A nanobody against a Rhizobium DUF86 protein

A binder at this site has to cover a largely helical surface where greasy side chains sit close to charges of both signs. Burying the former is favorable, but stripping water from the latter is costly unless the binder supplies a polar partner. The target was a DUF86 domain-containing protein from an unclassified Rhizobium, and the binder was a nanobody. All structures and binding effects described here are model predictions, not experimental findings.

Target sequence: MSASKAPLLRLRHIRDELDWILPTFHDVSFESFAADIVQIRAAERGLLIISEAAKALPIDMLDSYPQIEWHAVRSIGNLLRHEYERVEPRTLWRTVTVSLPRLSVVIDKMLADQAG

Starting nanobody: EVQLVESGGGLVQPGGSLRLSCAASGSYFENAIKAWYRQAPGKGRELVAGILEDGEIVYADSVKGRFTISRDNAKNTLYLQMNSLRPEDTAVYYCAFFDLAYGGRPGRAYWGQGTLVTVSS

Folding the sequences together gives this model.
Amino acid sequence: MSASKAPLLRLRHIRDELDWILPTFHDVSFESFAADIVQIRAAERGLLIISEAAKALPIDMLDSYPQIEWHAVRSIGNLLRHEYERVEPRTLWRTVTVSLPRLSVVIDKMLADQAG
Amino acid sequence: EVQLVESGGGLVQPGGSLRLSCAASGSYFENAIKAWYRQAPGKGRELVAGILEDGEIVYADSVKGRFTISRDNAKNTLYLQMNSLRPEDTAVYYCAFFDLAYGGRPGRAYWGQGTLVTVSS
């Protein structure tokens, strides 16, 4: 992979995951989510992919978008991979229903900035 | 643009049976999490049954022993056999597939249009 295109590729990976996650979890109540092992598994995998891609983004790029708590985004994949029993369904649910919509707006801005 | 096609819904008396089918397309069927959901009037959508990525089968407590999820990989078709139907099973039933990301390929979720099951005497 070309070093000059690596951040763009990671941003596209994040965009691709958001494209299916956001509609999937739109208006899903916590009670419905917590009772649905299929949605929990899907959320966990989507978040793992987003977290891995975010870890591969240059820190100085992330510093230009401080409205996102990038430490949290980059860290959640570690929890999901190694200690996933400690990621409570409510945390997963808030992440996919509240935090990811906010991230989506910023990812679109980052993609646009990279194209210019 | 590829649309999941559900069939087999209808009106049935309590104690009756129906078999729902969901014809999927594309290469995602074998590896996806496969699920049936239902939504009764005024309620949220709920998981009825699923086949997880490792083949584990799960059921909602309310349908255990009455419903059976199955698949035919050669036909890319997911099934739900519903026996001993009750009025509270009345809902629109949806099939869904969660094709999780692997090897650089992005994840996707596929939802059907829904098929109405009405259980009424």

Residues are numbered sequentially along each chain, without an antibody numbering scheme. At the start, binder I33, A35, L47 and F98 surrounded target V38, while framework Y37 hydrogen-bonded to target D36. In CDR2, V58 rested on target I37 and E53 formed a salt bridge with target R41. CDR3 ran across target A42, R45 and I49 to reach D16 and E17. Each trial made replacements in the baseline, the best design up to that point.

Trial 1. With L52I and G107K together, predicted affinity decreased sharply. Binder L52, in CDR2, had grazed target V38 and R41, and G107, in CDR3, had made a backbone hydrogen bond to target E17. The variant could not be placed on the target with confidence, so there were no new contacts to interpret. Either the altered branching at 52 or the long, charged side chain at 107 could have been responsible. The baseline was unchanged.

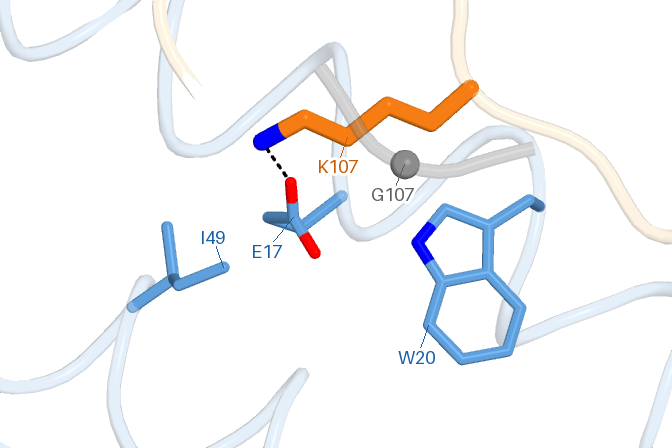
G107K is shown with target E17, W20 and I49; in the close-ups, the old side chain is gray, the new one orange and target residues blue. Each close-up shows one of several predicted models, with close polar atoms joined by dashes; some don't hold up in repeat predictions, and the text doesn't count them.

Trial 2. The CDR3 pair F98Y and G107V outperformed the baseline in silico. Binder Y98 kept the phenylalanine's contacts with target V38 and A42 and added a hydrogen bond to Q39. V107 preserved the backbone bond to target E17 and placed a small hydrophobic side chain against W20 and R45. Binder L100 also gained a backbone bond to target R45, although A101 lost touch with I49. Both replacements added interactions while keeping the old ones, so neither could take sole credit. Both were carried forward.

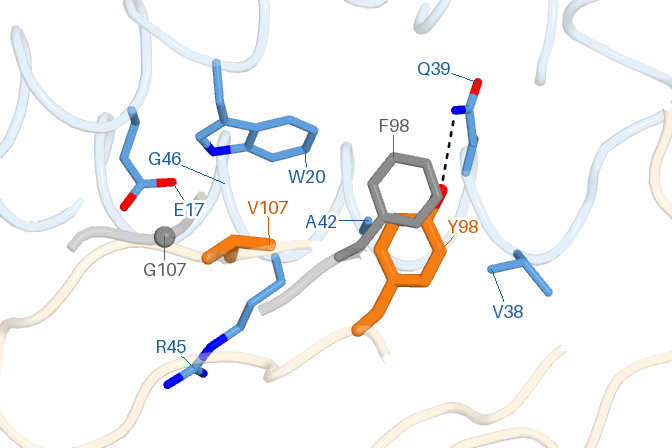
G107V and F98Y are shown with target E17, W20, V38, Q39, A42, R45 and G46.

Trial 3. I33W in CDR1 and L100W in CDR3 came out behind in the prediction. Binder W33 left target V38 for R41, A42 and R45, while W100 reached W20 but lost the leucine's backbone bond to R45. The hydrogen bonds from binder Y98 to target Q39 and from binder A101 to target R45 also disappeared, and binder E53 switched its salt bridge from R41 to R45. The large rings apparently bought new surface at the expense of existing polar interactions. Neither was kept.

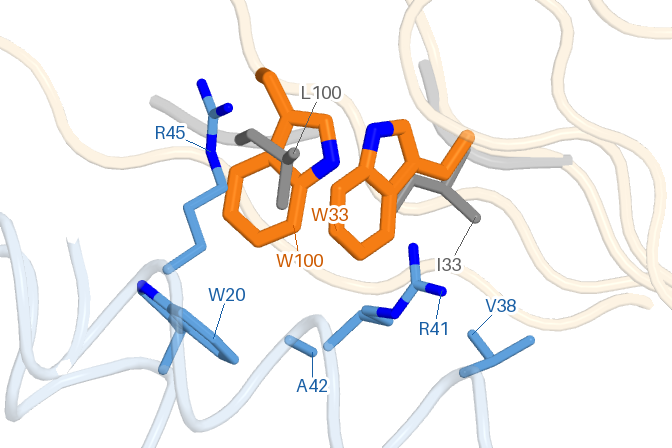
L100W and I33W are shown with target W20, V38, R41, A42 and R45, with the old binder laid onto the new pose.

Trial 4. Predicted affinity was lower with V107I. The isoleucine retained the valine's interactions with target E17, W20 and R45 and extended to I49, while binder Y102 gained contact with target R45. These contacts did not explain the decrease, a reminder that touching more of a target need not improve a design. Valine stayed.

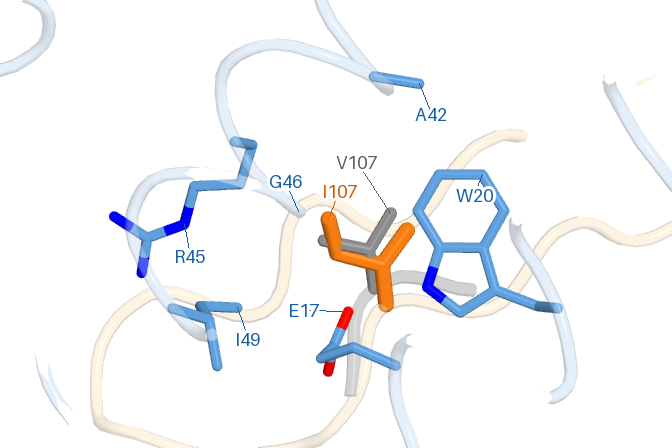
V107I is shown with target E17, W20, A42, R45, G46 and I49.

Trial 5. Y98L combined with V107R underperformed badly in silico. Binder L98 only brushed target V38, giving up the tyrosine's contact with A42 and its bond to Q39. R107 still lay against target W20 but lost the E17 backbone bond and the R45 contact. An arginine might seem a natural partner for E17, yet no salt bridge formed, perhaps because target R45 was also nearby. With both positions weakened at once, the blame could not be divided, and the baseline stood.

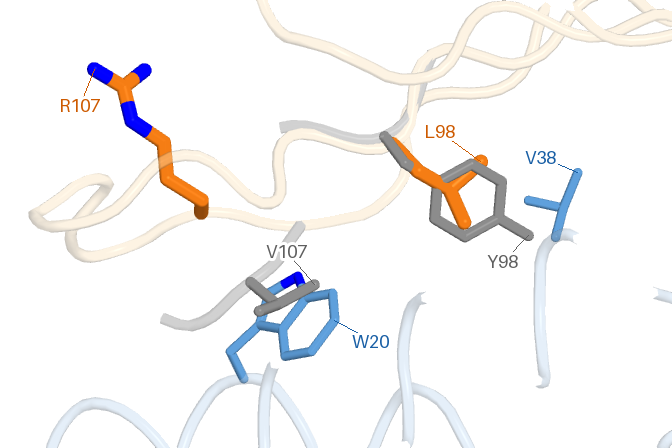
V107R and Y98L are shown with target W20 and V38, with the old binder laid onto the new pose.

Trial 6. D54T, in CDR2, left predicted affinity essentially unchanged. Both aspartate and threonine made only glancing contact with target R41, and binder Y98 settled against target Q39. Removing a negative charge near an arginine probably cost little because the aspartate had not formed a salt bridge. The replacement was not adopted.

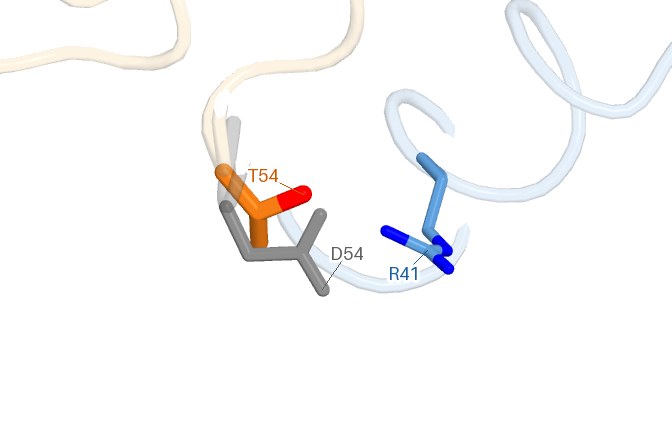
D54T is shown with target R41.

Trial 7. A35G, in CDR1, came out level in the prediction. The alanine's marginal contact with target V38 vanished, as did the backbone bond from binder A101 to target R45. In exchange, binder L52 closed on target V38, and binder I33 and E53 leaned against target R41. Neighboring residues seemed able to compensate for the missing methyl group. The baseline kept its alanine.

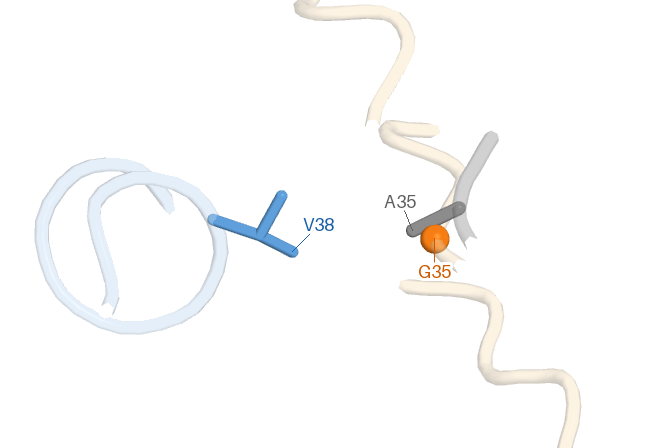
A35G is shown with target V38.

Trial 8. Predicted affinity decreased steeply with L52D. Binder L52 had sat lightly against target I37, V38 and R41, and the aspartate variant yielded no reliable complex. A carboxylate may have been poorly accommodated beside the hydrophobic I37 and V38, despite the nearby arginine, or leucine may have supported the shape of CDR2. This single replacement showed that a lightly contacting residue could matter greatly. Leucine was retained.

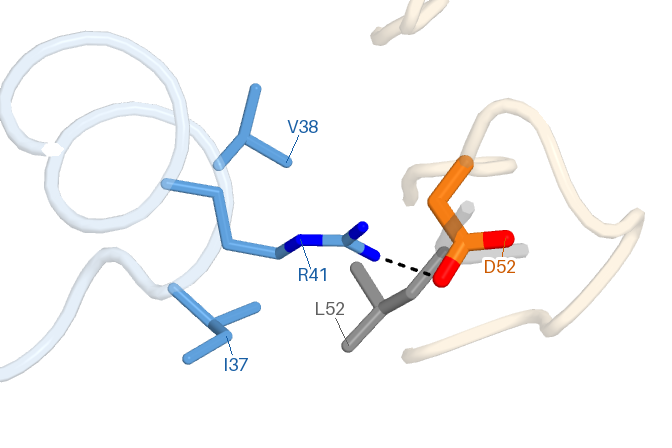
L52D is shown with target I37, V38 and R41.

Trial 9. L52I paired with Y98S fell far behind in the prediction, and the model again found no trustworthy binding arrangement. Serine at binder position 98 kept a hydroxyl but removed the ring that had covered target V38 and A42 and carried that hydroxyl to Q39. Isoleucine changed the branching of the residue beside target I37, V38 and R41. L52I had also been present in trial 1, which made it suspect, but neither trial isolated it. Both replacements were dropped.

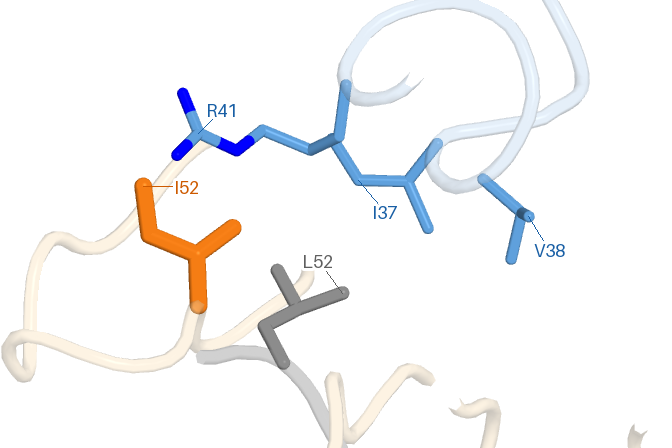
L52I is shown with target I37, V38 and R41.

Trial 10. With R105G, in CDR3, predicted affinity increased. The arginine had only skimmed target E17 and I49, and the glycine remained marginally in touch with E17. The clear gain was elsewhere, as binder Y102 came to rest on target R45. Glycine may have let the loop settle more comfortably, or removed an unhelpful positive charge, though the contacts could not decide between these explanations. G105 joined Y98 and V107 in the baseline.

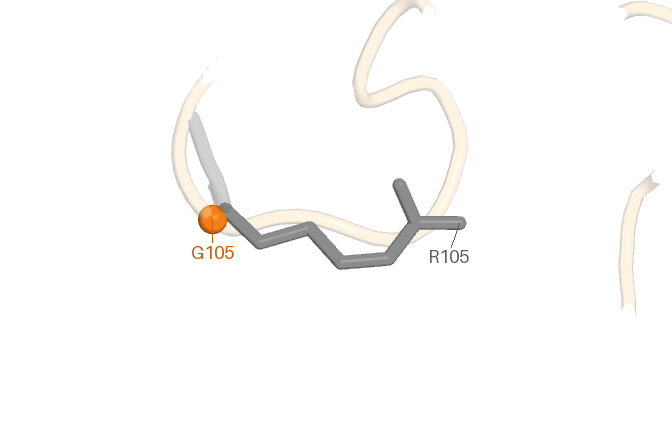
R105G is shown, with no target residue close enough to be drawn.

Trial 11. Predicted affinity was much lower for E56R with V107R. In the baseline, CDR2 residue E56 had formed a salt bridge with target R41, and the replacement put two positive charges close together instead. Binder R107 had no persistent contact, forfeiting target E17, W20 and R45. Binder Y98 also lost its bond to target Q39, while binder Y102 and P106 came away from target R45 and D16, respectively. Charge repulsion and a loosened CDR3 plausibly both contributed. Neither arginine was kept.

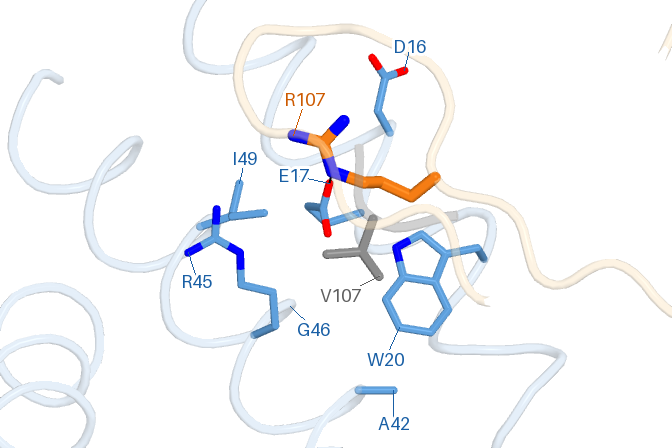
V107R is shown with target D16, E17, W20, A42, R45, G46 and I49.

Trial 12. P106K and V107R together underperformed in silico. Binder P106 had rested against target D16, next to V107 and its bond to E17, but neither new side chain engaged the target consistently. Contacts from binder L52 to target I37 and from binder Y102 to target R45 were also lost. Despite the acidic residues nearby, these long, flexible cations evidently could not substitute for the compact residues they displaced. The baseline remained.

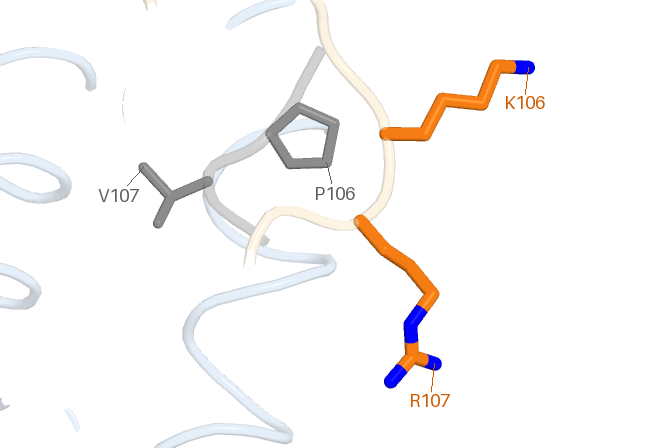
V107R and P106K are shown with the old binder laid onto the new pose and no target residue close enough to be drawn.

Trial 13. Y102W, in CDR3, made no appreciable difference to predicted affinity. The tyrosine had lain against target R45, whereas the tryptophan only grazed it. Aromatic rings often pair well with arginine, but the loosening of this contact suggested that it was not a major contributor. Tyrosine stayed in place.

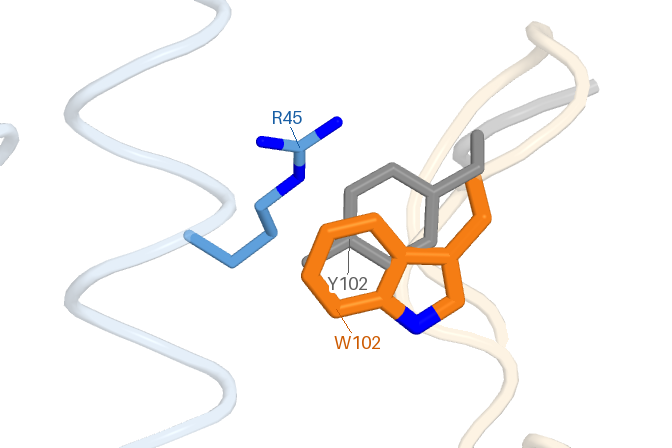
Y102W is shown with target R45.

Trial 14. For Y98L with P106G, predicted affinity decreased. Binder L98 held on to target A42 but lost V38 and the Q39 bond, and binder A35 also lost contact with target V38. G106 left target D16 and only brushed E17 and I49. Losing the aromatic ring and the proline's backbone constraint could each have hurt, and the trial did not separate them. Neither replacement went forward.

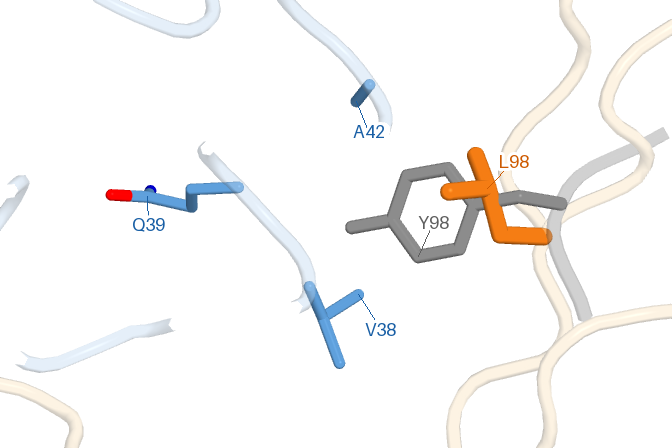
Y98L is shown with target V38, Q39 and A42.

Trial 15. V58G with V107I performed on a par with the baseline in silico. Glycine at binder position 58 gave up most of the contact with target I37, while I107 again added I49 to the valine's partners. Isoleucine had lowered predicted affinity in trial 4, but both the baseline and the accompanying replacement differed here, and the contacts did not account for the different result. Both valines were retained.

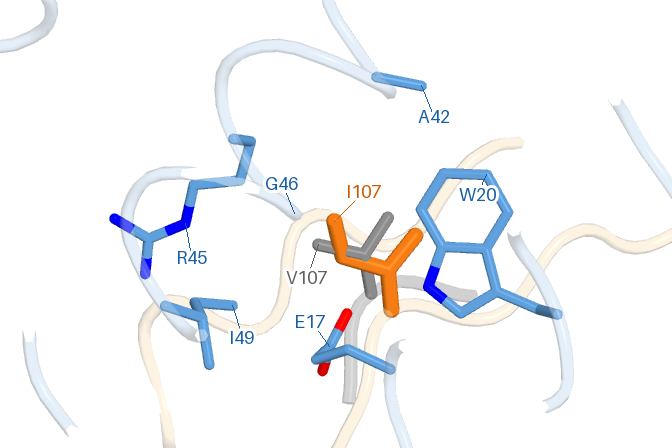
V107I is shown with target E17, W20, A42, R45, G46 and I49.

Trial 16. A109S, in CDR3, came out ahead in the prediction. The alanine had made no lasting contact, whereas the serine both touched target W20 and hydrogen-bonded to it. Binder Y98 also reached target W20 and binder P106 reached target E17, although binder A35 lost V38. A small hydroxyl probably suited this spot because it could offer tryptophan a polar partner without crowding the loop. S109 entered the baseline.

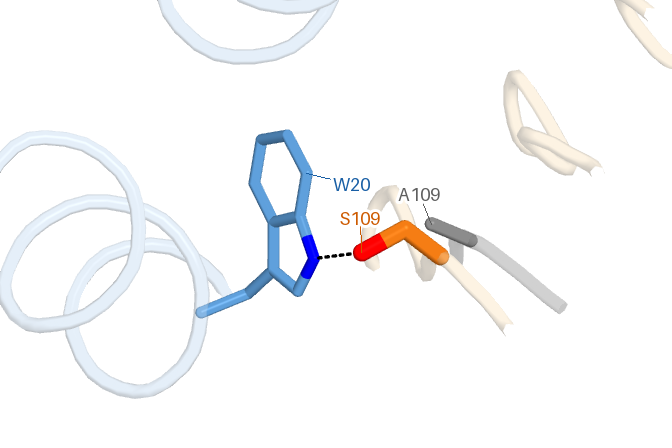
A109S is shown with target W20.

Trial 17. V107Y with S109W caused a large decrease in predicted affinity. The binder shifted on the target, and Y107 held none of the valine's contacts. W109 spread across target W20, V38 and A42 but lacked the serine's hydrogen bond. Binder Y98 lost target V38, L100 lost target A42, and A101 lost its backbone bond to target R45. New interactions, including a salt bridge from binder R108 to target E17, did not make up the difference. The added bulk probably displaced the loop, and both replacements were discarded.

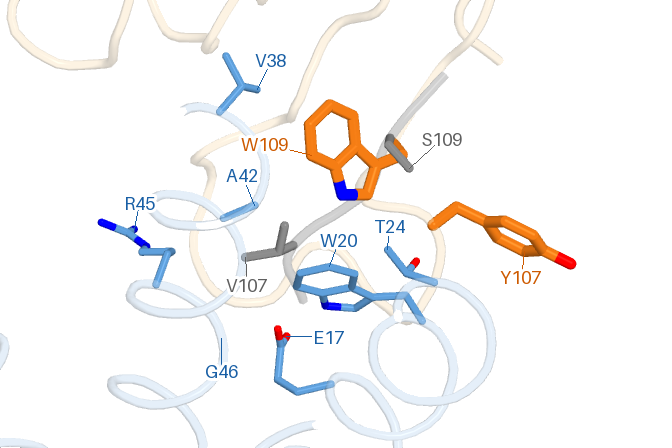
S109W and V107Y are shown with target E17, W20, T24, V38, A42, R45 and G46.

The best design overall was that of trial 16, carrying F98Y, R105G, G107V and A109S. Its predicted affinity was far higher than that of the starting nanobody, and its interface was modelled with confidence.

Final nanobody: EVQLVESGGGLVQPGGSLRLSCAASGSYFENAIKAWYRQAPGKGRELVAGILEDGEIVYADSVKGRFTISRDNAKNTLYLQMNSLRPEDTAVYYCAFYDLAYGGGPVRSYWGQGTLVTVSS

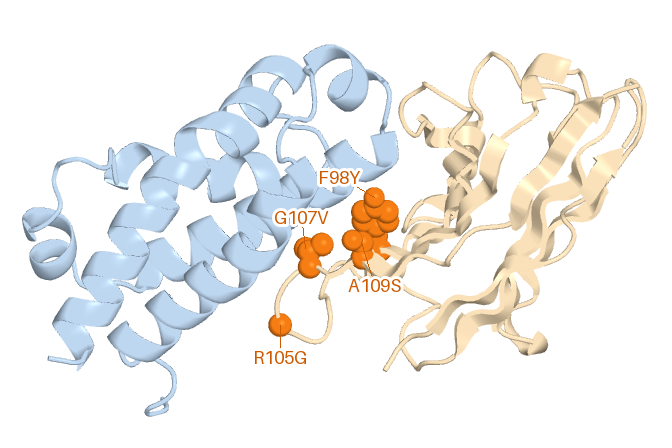
The final complex is shown with the target in pale blue, the binder in pale orange and the side chains that differ from the start as orange spheres.

For this target, the predictions favor an aromatic residue at binder position 98, spanning target W20, V38 and A42. Tyrosine served there, although its bond to Q39 was not a steady feature of the final model. They favor compact CDR3 residues around it: proline at 106 against target D16 and E17, valine at 107 against W20 and R45 with its backbone bonded to E17, serine at 109 for W20, and glycine at 105. Binder L100 and A101 supply backbone bonds to target R45. Across the rest of the site, the favored design keeps hydrophobic I33, L47 and L52 against target V38 and I37, Y37 bonded to target D36, and acidic E53 and E56 near target R41.

The predictions argue against aspartate at binder position 52. More tentatively, since these replacements came in pairs, they argue against isoleucine at 52, positive charge at 56, 106 or 107, loss of the ring at 98, and large aromatics at 33, 100, 107 or 109.